The target was a bacterial ABM domain-containing protein.

Target sequence: MTSRVYVLAQFKPKAGKEAELFNVLKSLEPDSYREEGCIQYMLTRQIDHPSATRNDYPIVFNEIWQDAESWAAHGRRKQIQHFFNSQVKDPAGLVEDAIVTAYSDEGYDYDAPCFDV

Starting binder, a nanobody numbered sequentially along its chain: QLQLVESGGGLVQAGGSLRLSCTASGFAMLMGWFRQGPGKEREFVASIDWNGRSTYYADSVKGRFTISRDNAKNTLYLQMNSLKSEDTAVYYCAAAFFGFELTVDGFDYWGKGTRVTVSS

Structure prediction before any mutation:
Amino acid sequence: MTSRVYVLAQFKPKAGKEAELFNVLKSLEPDSYREEGCIQYMLTRQIDHPSATRNDYPIVFNEIWQDAESWAAHGRRKQIQHFFNSQVKDPAGLVEDAIVTAYSDEGYDYDAPCFDV
Amino acid sequence: QLQLVESGGGLVQAGGSLRLSCTASGFAMLMGWFRQGPGKEREFVASIDWNGRSTYYADSVKGRFTISRDNAKNTLYLQMNSLKSEDTAVYYCAAAFFGFELTVDGFDYWGKGTRVTVSS
Repeated sequence: MTSRVYVLAQFKPKAGKEAELFNVLKSLEPDSYREEGCIQYMLTRQIDHPSATRNDYPIVFNEIWQDAESWAAHGRRKQIQHFFNSQVKDPAGLVEDAIVTAYSDEGYDYDAPCFDV
Repeated sequence: QLQLVESGGGLVQAGGSLRLSCTASGFAMLMGWFRQGPGKEREFVASIDWNGRSTYYADSVKGRFTISRDNAKNTLYLQMNSLKSEDTAVYYCAAAFFGFELTVDGFDYWGKGTRVTVSS
């Protein structure tokens, strides 16, 4: 049983660029969903909520990959590398900073019964 | 297709210093150094993320080696101080876009290596 990899790719846009960055990131969803081993690839925006800590990274990709190799293969795609080079590395890009964190489900058994009664 | 070329290896006396460089043909989010000593398996030395926020070191080099990168030049560095005979190895530059295992299997791109020999 392989462990799934849960990834939070968090983006801080440059001043005034949040909407534009969101649209650019959204364009990555269709082909990423089609990748072998992609379970989830969903772009979200931070909300204000009294039980939640606000931070400076309002745009987040919520990703789930079947295994670490599937996530690594995602990073080898030219579309993904092009986004990073043009928007994160390039001083003219839309991203001020990015934090990518990864988490393991430690081999959780998704076939185990889970019932609402 | 990321190409990695190491340089800066050589012969150095124990207690000395050496700086390795690795020039990459493009950008990678994770870069690192591995080494392979005589008769040993390739082992992790150090890694650094794209903005230098996270660095990791093998226990055997912590405090003596410093990893850094210059993203404008696509260049990775390893400053090696207080060198010991056991640091003798071929040093390999490695990169991954979304690798997070600090093992050989966690890196996608590799240089051909540069030899470091530490004489006693």

All structures and changes in binding described here came from computation, not measurement.

## Trial 1: M29F, W50Y and F100Y

In the starting binder, Met29 lay against target Phe84, Trp50 against target Val88 and Ala98, and Phe100 against target Val5, Ala68 and Trp71. Predicted binding was examined for the M29F, W50Y and F100Y variant, and the result was a gain. It became the working design, the basis for further mutations.

Phe29 kept target Phe84 and also reached target Val100, while Tyr50 retained only target Val88 and Tyr100 only target Ala68. Binder Phe27 gained contact with target Val88 and a backbone hydrogen bond to target Asn85, and binder Tyr109 formed a hydrogen bond to target Gln81. Binder Arg53 lost its salt bridge to target Asp97, and binder Asn74 its hydrogen bond to target Lys89. A ring at position 29 may have covered the nonpolar surface better, but the three mutations were not separated.

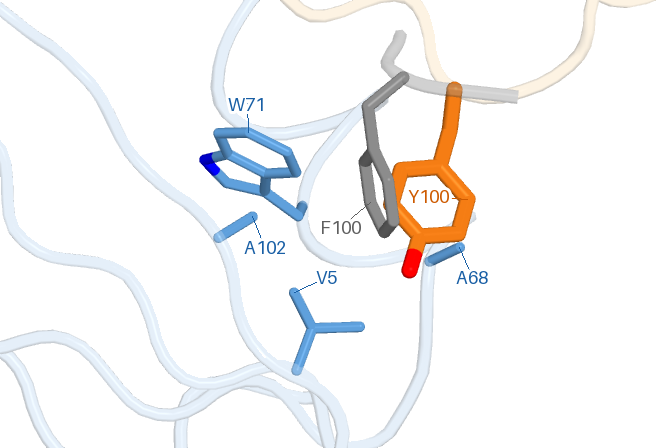
F100Y, with the old side chain in gray, the new one in orange, and target Val5, Ala68, Trp71 and Ala102 in blue. Only one of the repeated predictions is pictured each time, with dashes for its possible hydrogen bonds; the text follows the consensus of the predictions, so the two can differ.

## Trial 2: V104P

Binder Val104 had no lasting contact with the target. With V104P, modelled affinity was neither appreciably raised nor lowered, and the working design was retained. Proline made no lasting contact either, and the loop apparently tolerated its more restricted backbone.

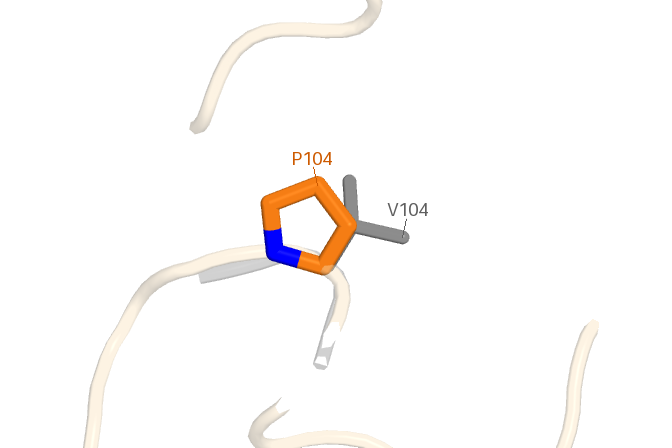
V104P, with no target residue near enough to draw.

## Trial 3: F29L and Y100F

Binder Phe29 touched target Phe84 and Val100, and binder Tyr100 touched target Ala68. Checked computationally, F29L with Y100F looked like a large downgrade and was set aside.

The binder shifted on the target. Leu29 met target Trp71 and Val100 but left Phe84, Phe100 met target Ala68 and Trp71, and binder Phe98 picked up target Ile80. These new contacts may have been poor compensation for the aromatic pairing with target Phe84, although removal of the tyrosine hydroxyl could also have mattered.

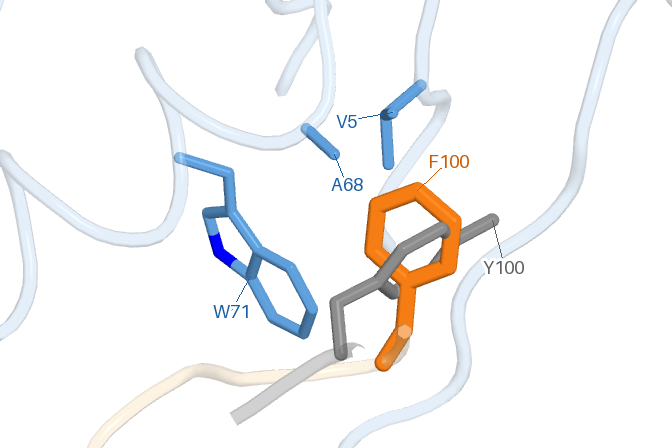
Y100F beside target Val5, Ala68 and Trp71.

## Trial 4: L30I, D49T and D105E

Binder Leu30, Asp49 and Asp105 all lacked persistent target contacts. The L30I, D49T and D105E variant lost predicted affinity and was not kept.

None of the replacements engaged the target, yet the binder moved. Its Arg53 regained the salt bridge to target Asp97 and touched target Ile99, while its Tyr100 left target Ala68. The effect was probably indirect, through loop shape, and the restored salt bridge did not make up for it.

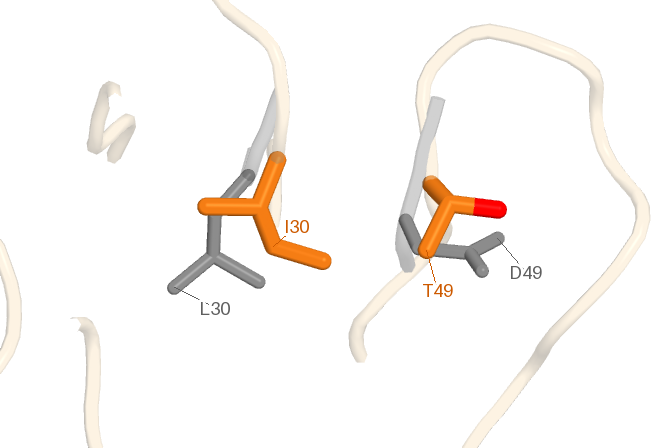
D49T and L30I, with no target residue within drawing range.

## Trial 5: L30I

L30I was next tried alone, again replacing a leucine that had no stable hold on the target. The variant was expected to bind far more weakly than the working design, which stayed unchanged.

Ile30 also lacked a stable target contact, so the contacts did not explain the loss. Isoleucine branches closer to the backbone than leucine and may have disturbed packing within the binder.

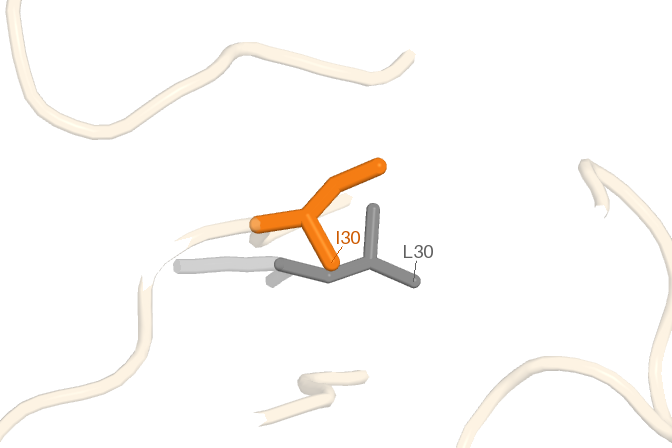
L30I, with no target residue close enough to appear.

## Trial 6: L30I and F97L

L30I was now paired with F97L. Binder Leu30 had no regular target partner, whereas Phe97 rested on target Gly75, Gln81 and Phe84. The pair was predicted to strengthen binding, and both mutations entered the working design.

Leu97 kept those partners and added target Ile80, binder Phe29 gained target Ala98, and Ile30 still had no partner. Comparison with trial 5 isolated F97L as the favorable change when Ile30 was present. The smaller, branched side chain may have fitted the helical target surface better, or left room for Ile30. Leu97 was not tested with Leu30.

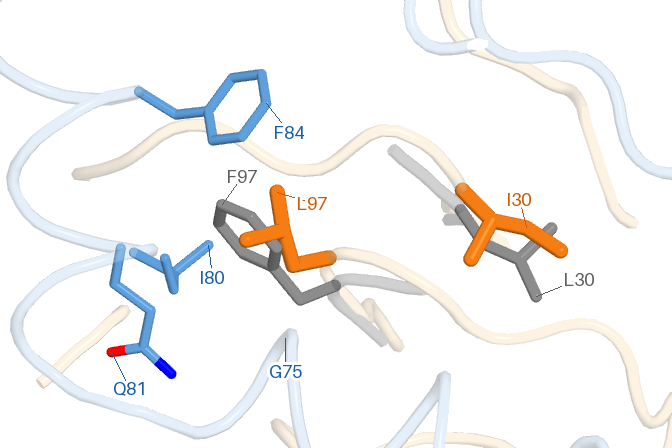
F97L and L30I with target Gly75, Ile80, Gln81 and Phe84.

## Trial 7: L97F and Y100R

Binder Leu97 contacted target Gly75, Ile80, Gln81 and Phe84, and binder Tyr100 contacted target Ala68. When binding was computed for the L97F and Y100R variant, the result was a large loss, and the working design stood.

Phe97 lacked the contact with target Ile80. Arg100 stayed on target Ala68 and formed a salt bridge with target Glu69. The variant recreated the Ile30 and Phe97 combination of trial 5, which could account for the loss, and the new charge pair did not rescue it.

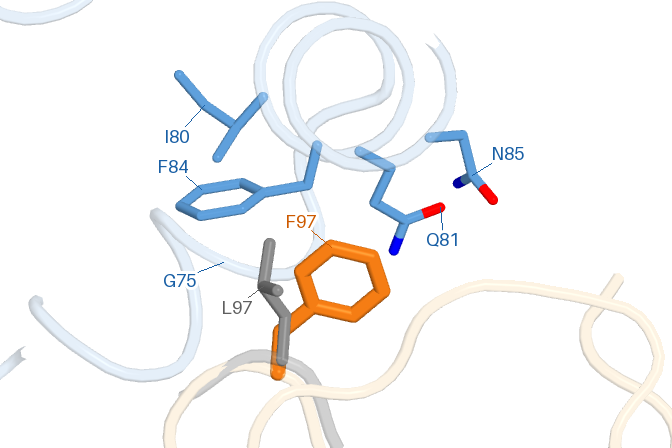
L97F among target Gly75, Ile80, Gln81, Phe84 and Asn85.

## Trial 8: F27L, Y50W and F98M

Binder Phe27 lay against target Phe84, Val88 and Lys89, with a backbone hydrogen bond to Asn85. Binder Tyr50 by now only grazed target Val88, Asp97 and Ala98, while binder Phe98 sat among target Trp71, His74, Gly75 and Phe84. With F27L, Y50W and F98M, predicted affinity was sharply lowered, and the mutations were dropped.

The variant could not be placed reliably on the target, so its contacts were unknown. Removing two well-engaged rings was a plausible cause, though a bulkier residue at position 50 may have contributed.

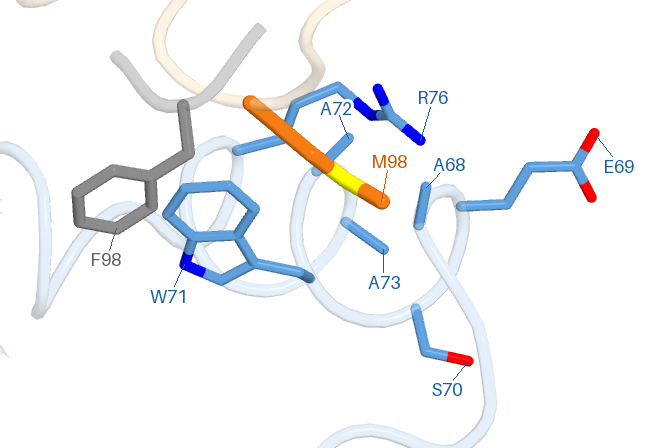
F98M laid onto the working design's pose, near target residues including Ala68, Trp71, Ala72 and Arg76.

## Trial 9: F29M, L97F and Y100P

Binder Phe29 spanned target Phe84, Ala98 and Val100; Leu97 met target Gly75, Ile80, Gln81 and Phe84; and Tyr100 met target Ala68. In the model, F29M with L97F and Y100P looked like a severe downgrade and was not adopted.

No dependable binding arrangement emerged. Loss of the ring at position 29, the return of Phe97 alongside Ile30, and proline's constraint on the backbone were all possible causes.

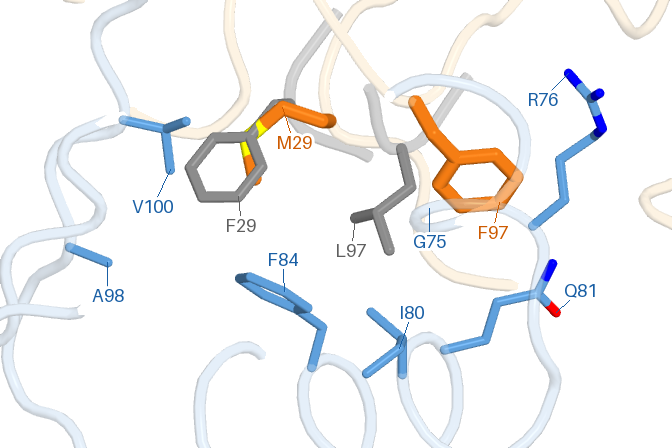
L97F and F29M with target residues including Gly75, Ile80, Phe84, Ala98 and Val100.

## Trial 10: F98L and D108P

Binder Phe98 nestled against target Trp71, His74, Gly75 and Phe84, and binder Asp108 lay against target Arg76 in a salt bridge. The F98L and D108P variant lost much of its predicted affinity and was discarded.

Its position on the target was uncertain. Leucine offers no flat face to aromatic neighbors, and proline no charge to pair with arginine, so either mutation could have been responsible.

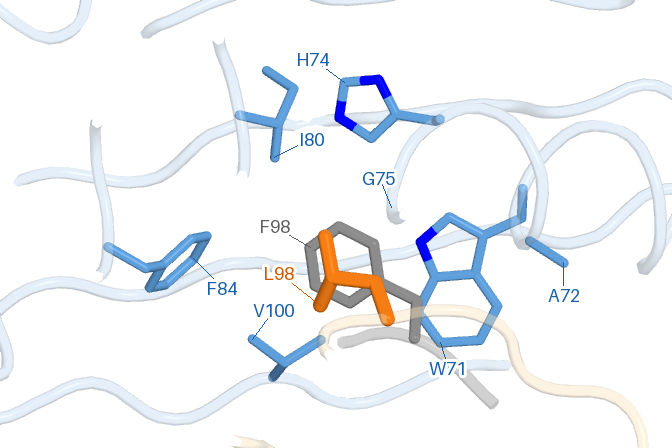
F98L near target residues including Trp71, His74, Gly75 and Phe84.

## Trial 11: V104P

V104P was repeated in the newer working design, where binder Val104 still had no sustained target contact. The variant was expected to bind about as tightly and was not carried forward.

Pro104 likewise found no target partner. Binder Leu97 lost its contact with target Gln81, which suggested that this particular contact contributed little.

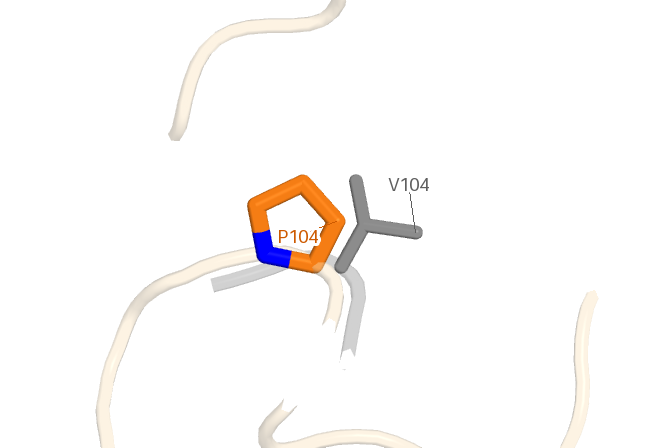
V104P, with no target residue close enough to show.

## Trial 12: L97F and Y100F

Binder Leu97 lay on target Gly75, Ile80, Gln81 and Phe84, and binder Tyr100 on target Ala68. L97F with Y100F was predicted to weaken binding greatly, so the working design was retained.

Phe97 kept all of leucine's partners this time, and Phe100 touched target Ala68, Glu69 and Ala72. Binder Phe29, however, lost target Ala98. Contact with target Ile80 therefore could not alone explain the preference for Leu97. A poor fit of Phe97 in a binder carrying Ile30 remained plausible, as did a role for the hydroxyl of Tyr100.

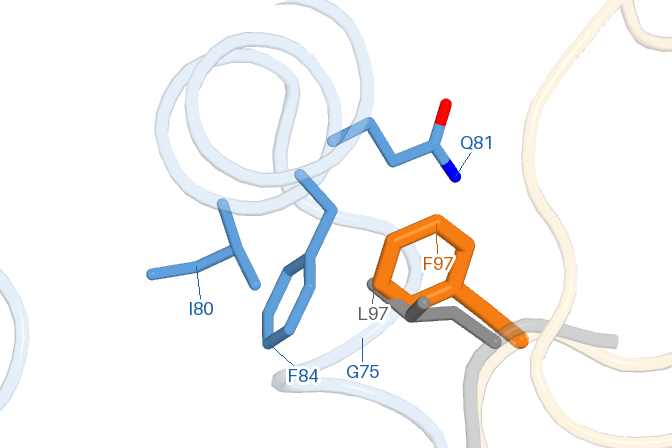
L97F against target Gly75, Ile80, Gln81 and Phe84.

## Trial 13: Y50W, N51S and L97F

Binder Tyr50 only brushed target Val88, Asp97 and Ala98, as Asn51 did target Asp97, Ala98 and Ile99. Binder Leu97 was seated on target Gly75, Ile80, Gln81 and Phe84. Modelled binding for the Y50W, N51S and L97F variant showed a large loss, and it was set aside.

No trustworthy pose was obtained. Because binder Ile30 and Phe97 were together again, the trial revealed little about the two peripheral mutations.

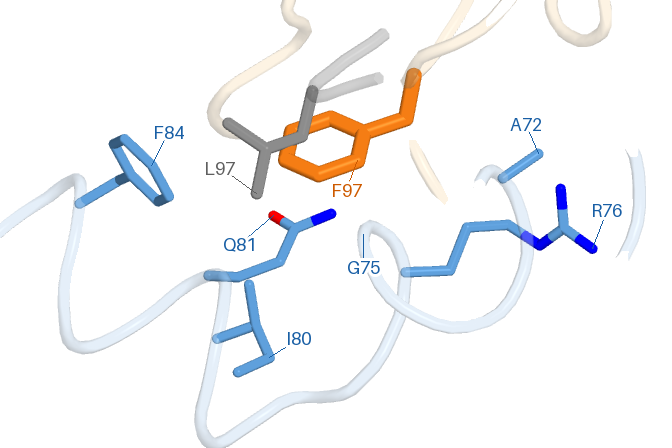
L97F with target Ala72, Gly75, Arg76, Ile80, Gln81 and Phe84.

## Trial 14: G26A and Y100D

Binder Gly26 made glancing contact with target Asn85 and Lys89, and binder Tyr100 rested on target Ala68. With G26A and Y100D, computed affinity was greatly lowered, and neither was kept.

The model did not settle on a binding mode. Aspartate may have put a charge against the nonpolar target Ala68, or alanine may have restricted a backbone turn that positioned binder Phe27.

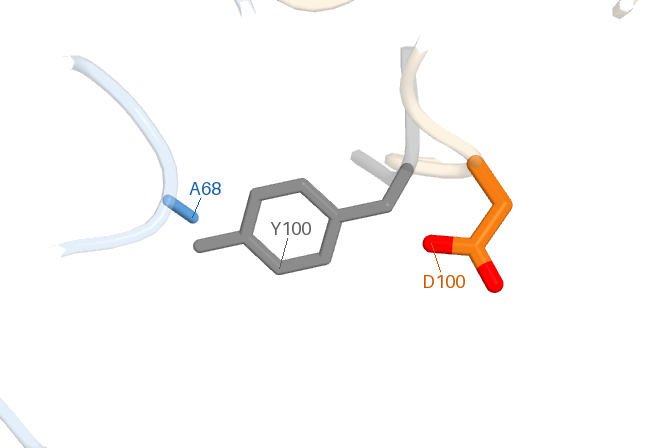
Y100D superimposed on the working design's pose, beside target Ala68.

## Trial 15: F29V

Binder Phe29 bridged the target's helical Phe84 and its strand residues Ala98 and Val100. Checked by computation, F29V looked like a major downgrade, and phenylalanine stayed.

New contacts could not be assigned, but this single mutation tied the loss to position 29. Valine is also nonpolar, so the site probably required the reach or shape of the ring as well as its hydrophobicity.

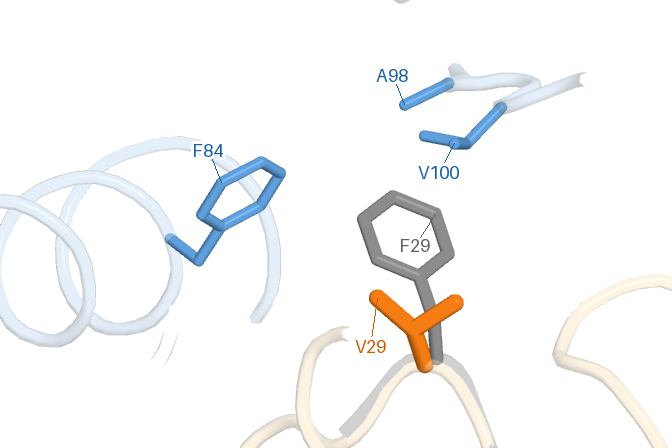
F29V overlaid on the working design's pose, with target Phe84, Ala98 and Val100.

## Trial 16: F27D

Binder Phe27 covered target Phe84, Val88 and Lys89 and made a backbone hydrogen bond to target Asn85. The F27D variant lost predicted affinity by a wide margin and was not retained.

Its placement was unreliable. Aspartate might in principle have paired with target Lys89, but removing the ring and bringing a charge to a largely nonpolar patch probably cost much more.

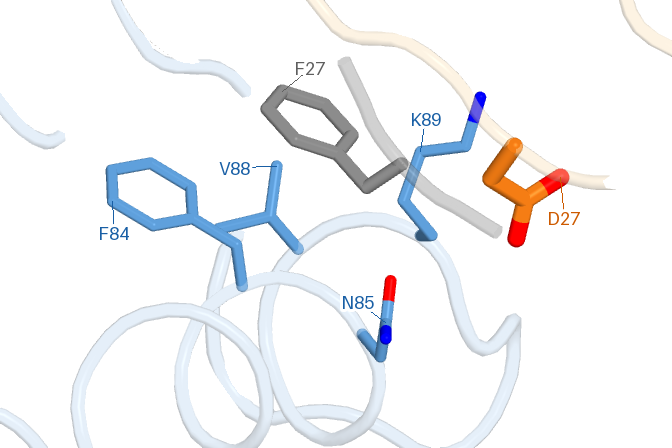
F27D beside target Phe84, Asn85, Val88 and Lys89.

## Trial 17: D49N

Binder Asp49 made no persistent contact with the target. The D49N variant was expected to bind more tightly than the working design and replaced it.

Asn49 made none either, leaving the gain unexplained by contacts. Removing a negative charge while preserving side-chain shape may have steadied the loop or eased longer-range repulsion from target Asp97. Threonine had also removed the charge in trial 4, but the accompanying mutations obscured its effect.

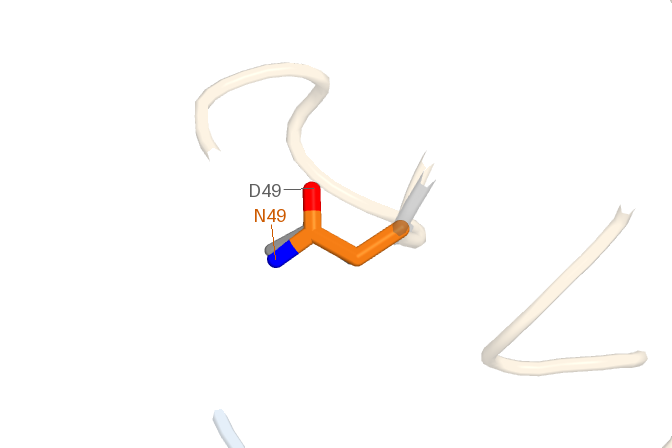
D49N, with no target residue near enough to include.

## Trial 18: F27S, F29I and F98D

Binder Phe27 engaged target Phe84, Asn85, Val88 and Lys89; Phe29 touched target Phe84, Ala98 and Val100; and Phe98 touched target Trp71, His74, Gly75 and Phe84. Together, F27S, F29I and F98D were predicted to weaken binding severely, and the working design was kept.

No credible complex was found. The mutations stripped away the rings around target Phe84, probably dismantling the nonpolar center of the interface.

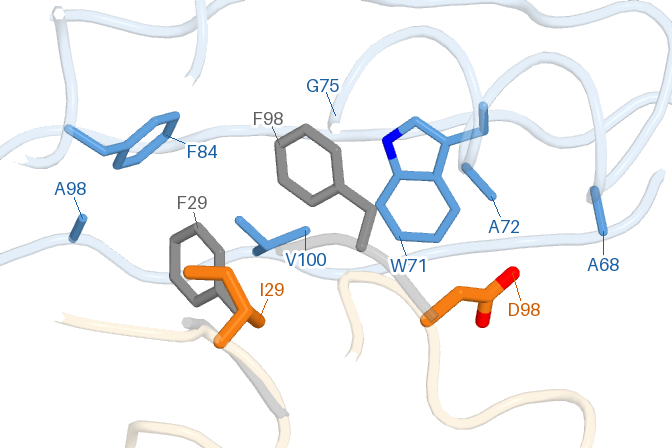
F98D and F29I laid onto the working design's pose, with target residues including Trp71, Gly75, Phe84, Ala98 and Val100.

## The resulting design

The best design overall was that of trial 17, carrying M29F, L30I, D49N, W50Y, F97L and F100Y. It was predicted to bind far better than the starting nanobody, and its interface was modelled with confidence.

Final sequence: QLQLVESGGGLVQAGGSLRLSCTASGFAFIMGWFRQGPGKEREFVASINYNGRSTYYADSVKGRFTISRDNAKNTLYLQMNSLKSEDTAVYYCAAALFGYELTVDGFDYWGKGTRVTVSS

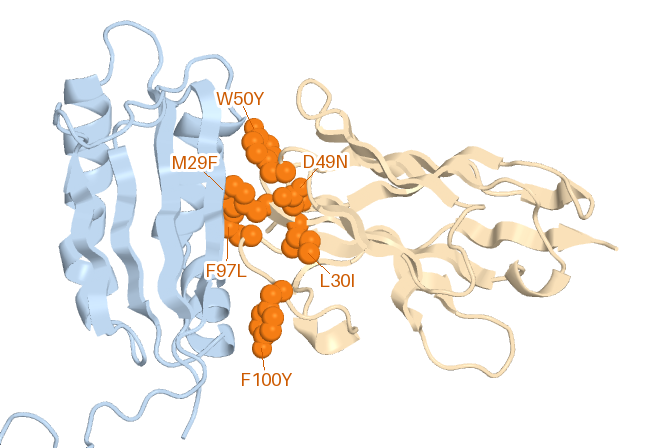
The whole final complex, with the target in pale blue, the binder in pale orange and the side chains that differ from the start as orange spheres.

The predictions favored a binder that surrounded target Phe84 with nonpolar side chains. Phenylalanine suited binder position 27, where it extended to target Val88 and Lys89, and position 29, where it reached target Ala98 and Val100. Single mutations supported both choices. Leucine was preferred to phenylalanine at position 97, against target Gly75 and Ile80, at least with Ile30 in the binder. Binder Phe98 supplied a ring beside target Trp71 and His74, though it was only ever replaced together with other residues.

Around this center, the favored design placed Tyr100 on target Ala68, Asp108 in a salt bridge with target Arg76, and Tyr109 in a hydrogen bond with target Gln81, none of which was tested alone. Among binder positions without direct contact, 49 favored neutral asparagine over aspartate, and 104 accepted valine or proline.

The predictions argued against shrinking the central aromatic side chains, replacing them with acidic residues, or combining binder Ile30 with Phe97. Variants that added a salt bridge to target Glu69 or Asp97 still fared worse, which suggested that the fit around target Phe84 should take priority over extra charge pairs.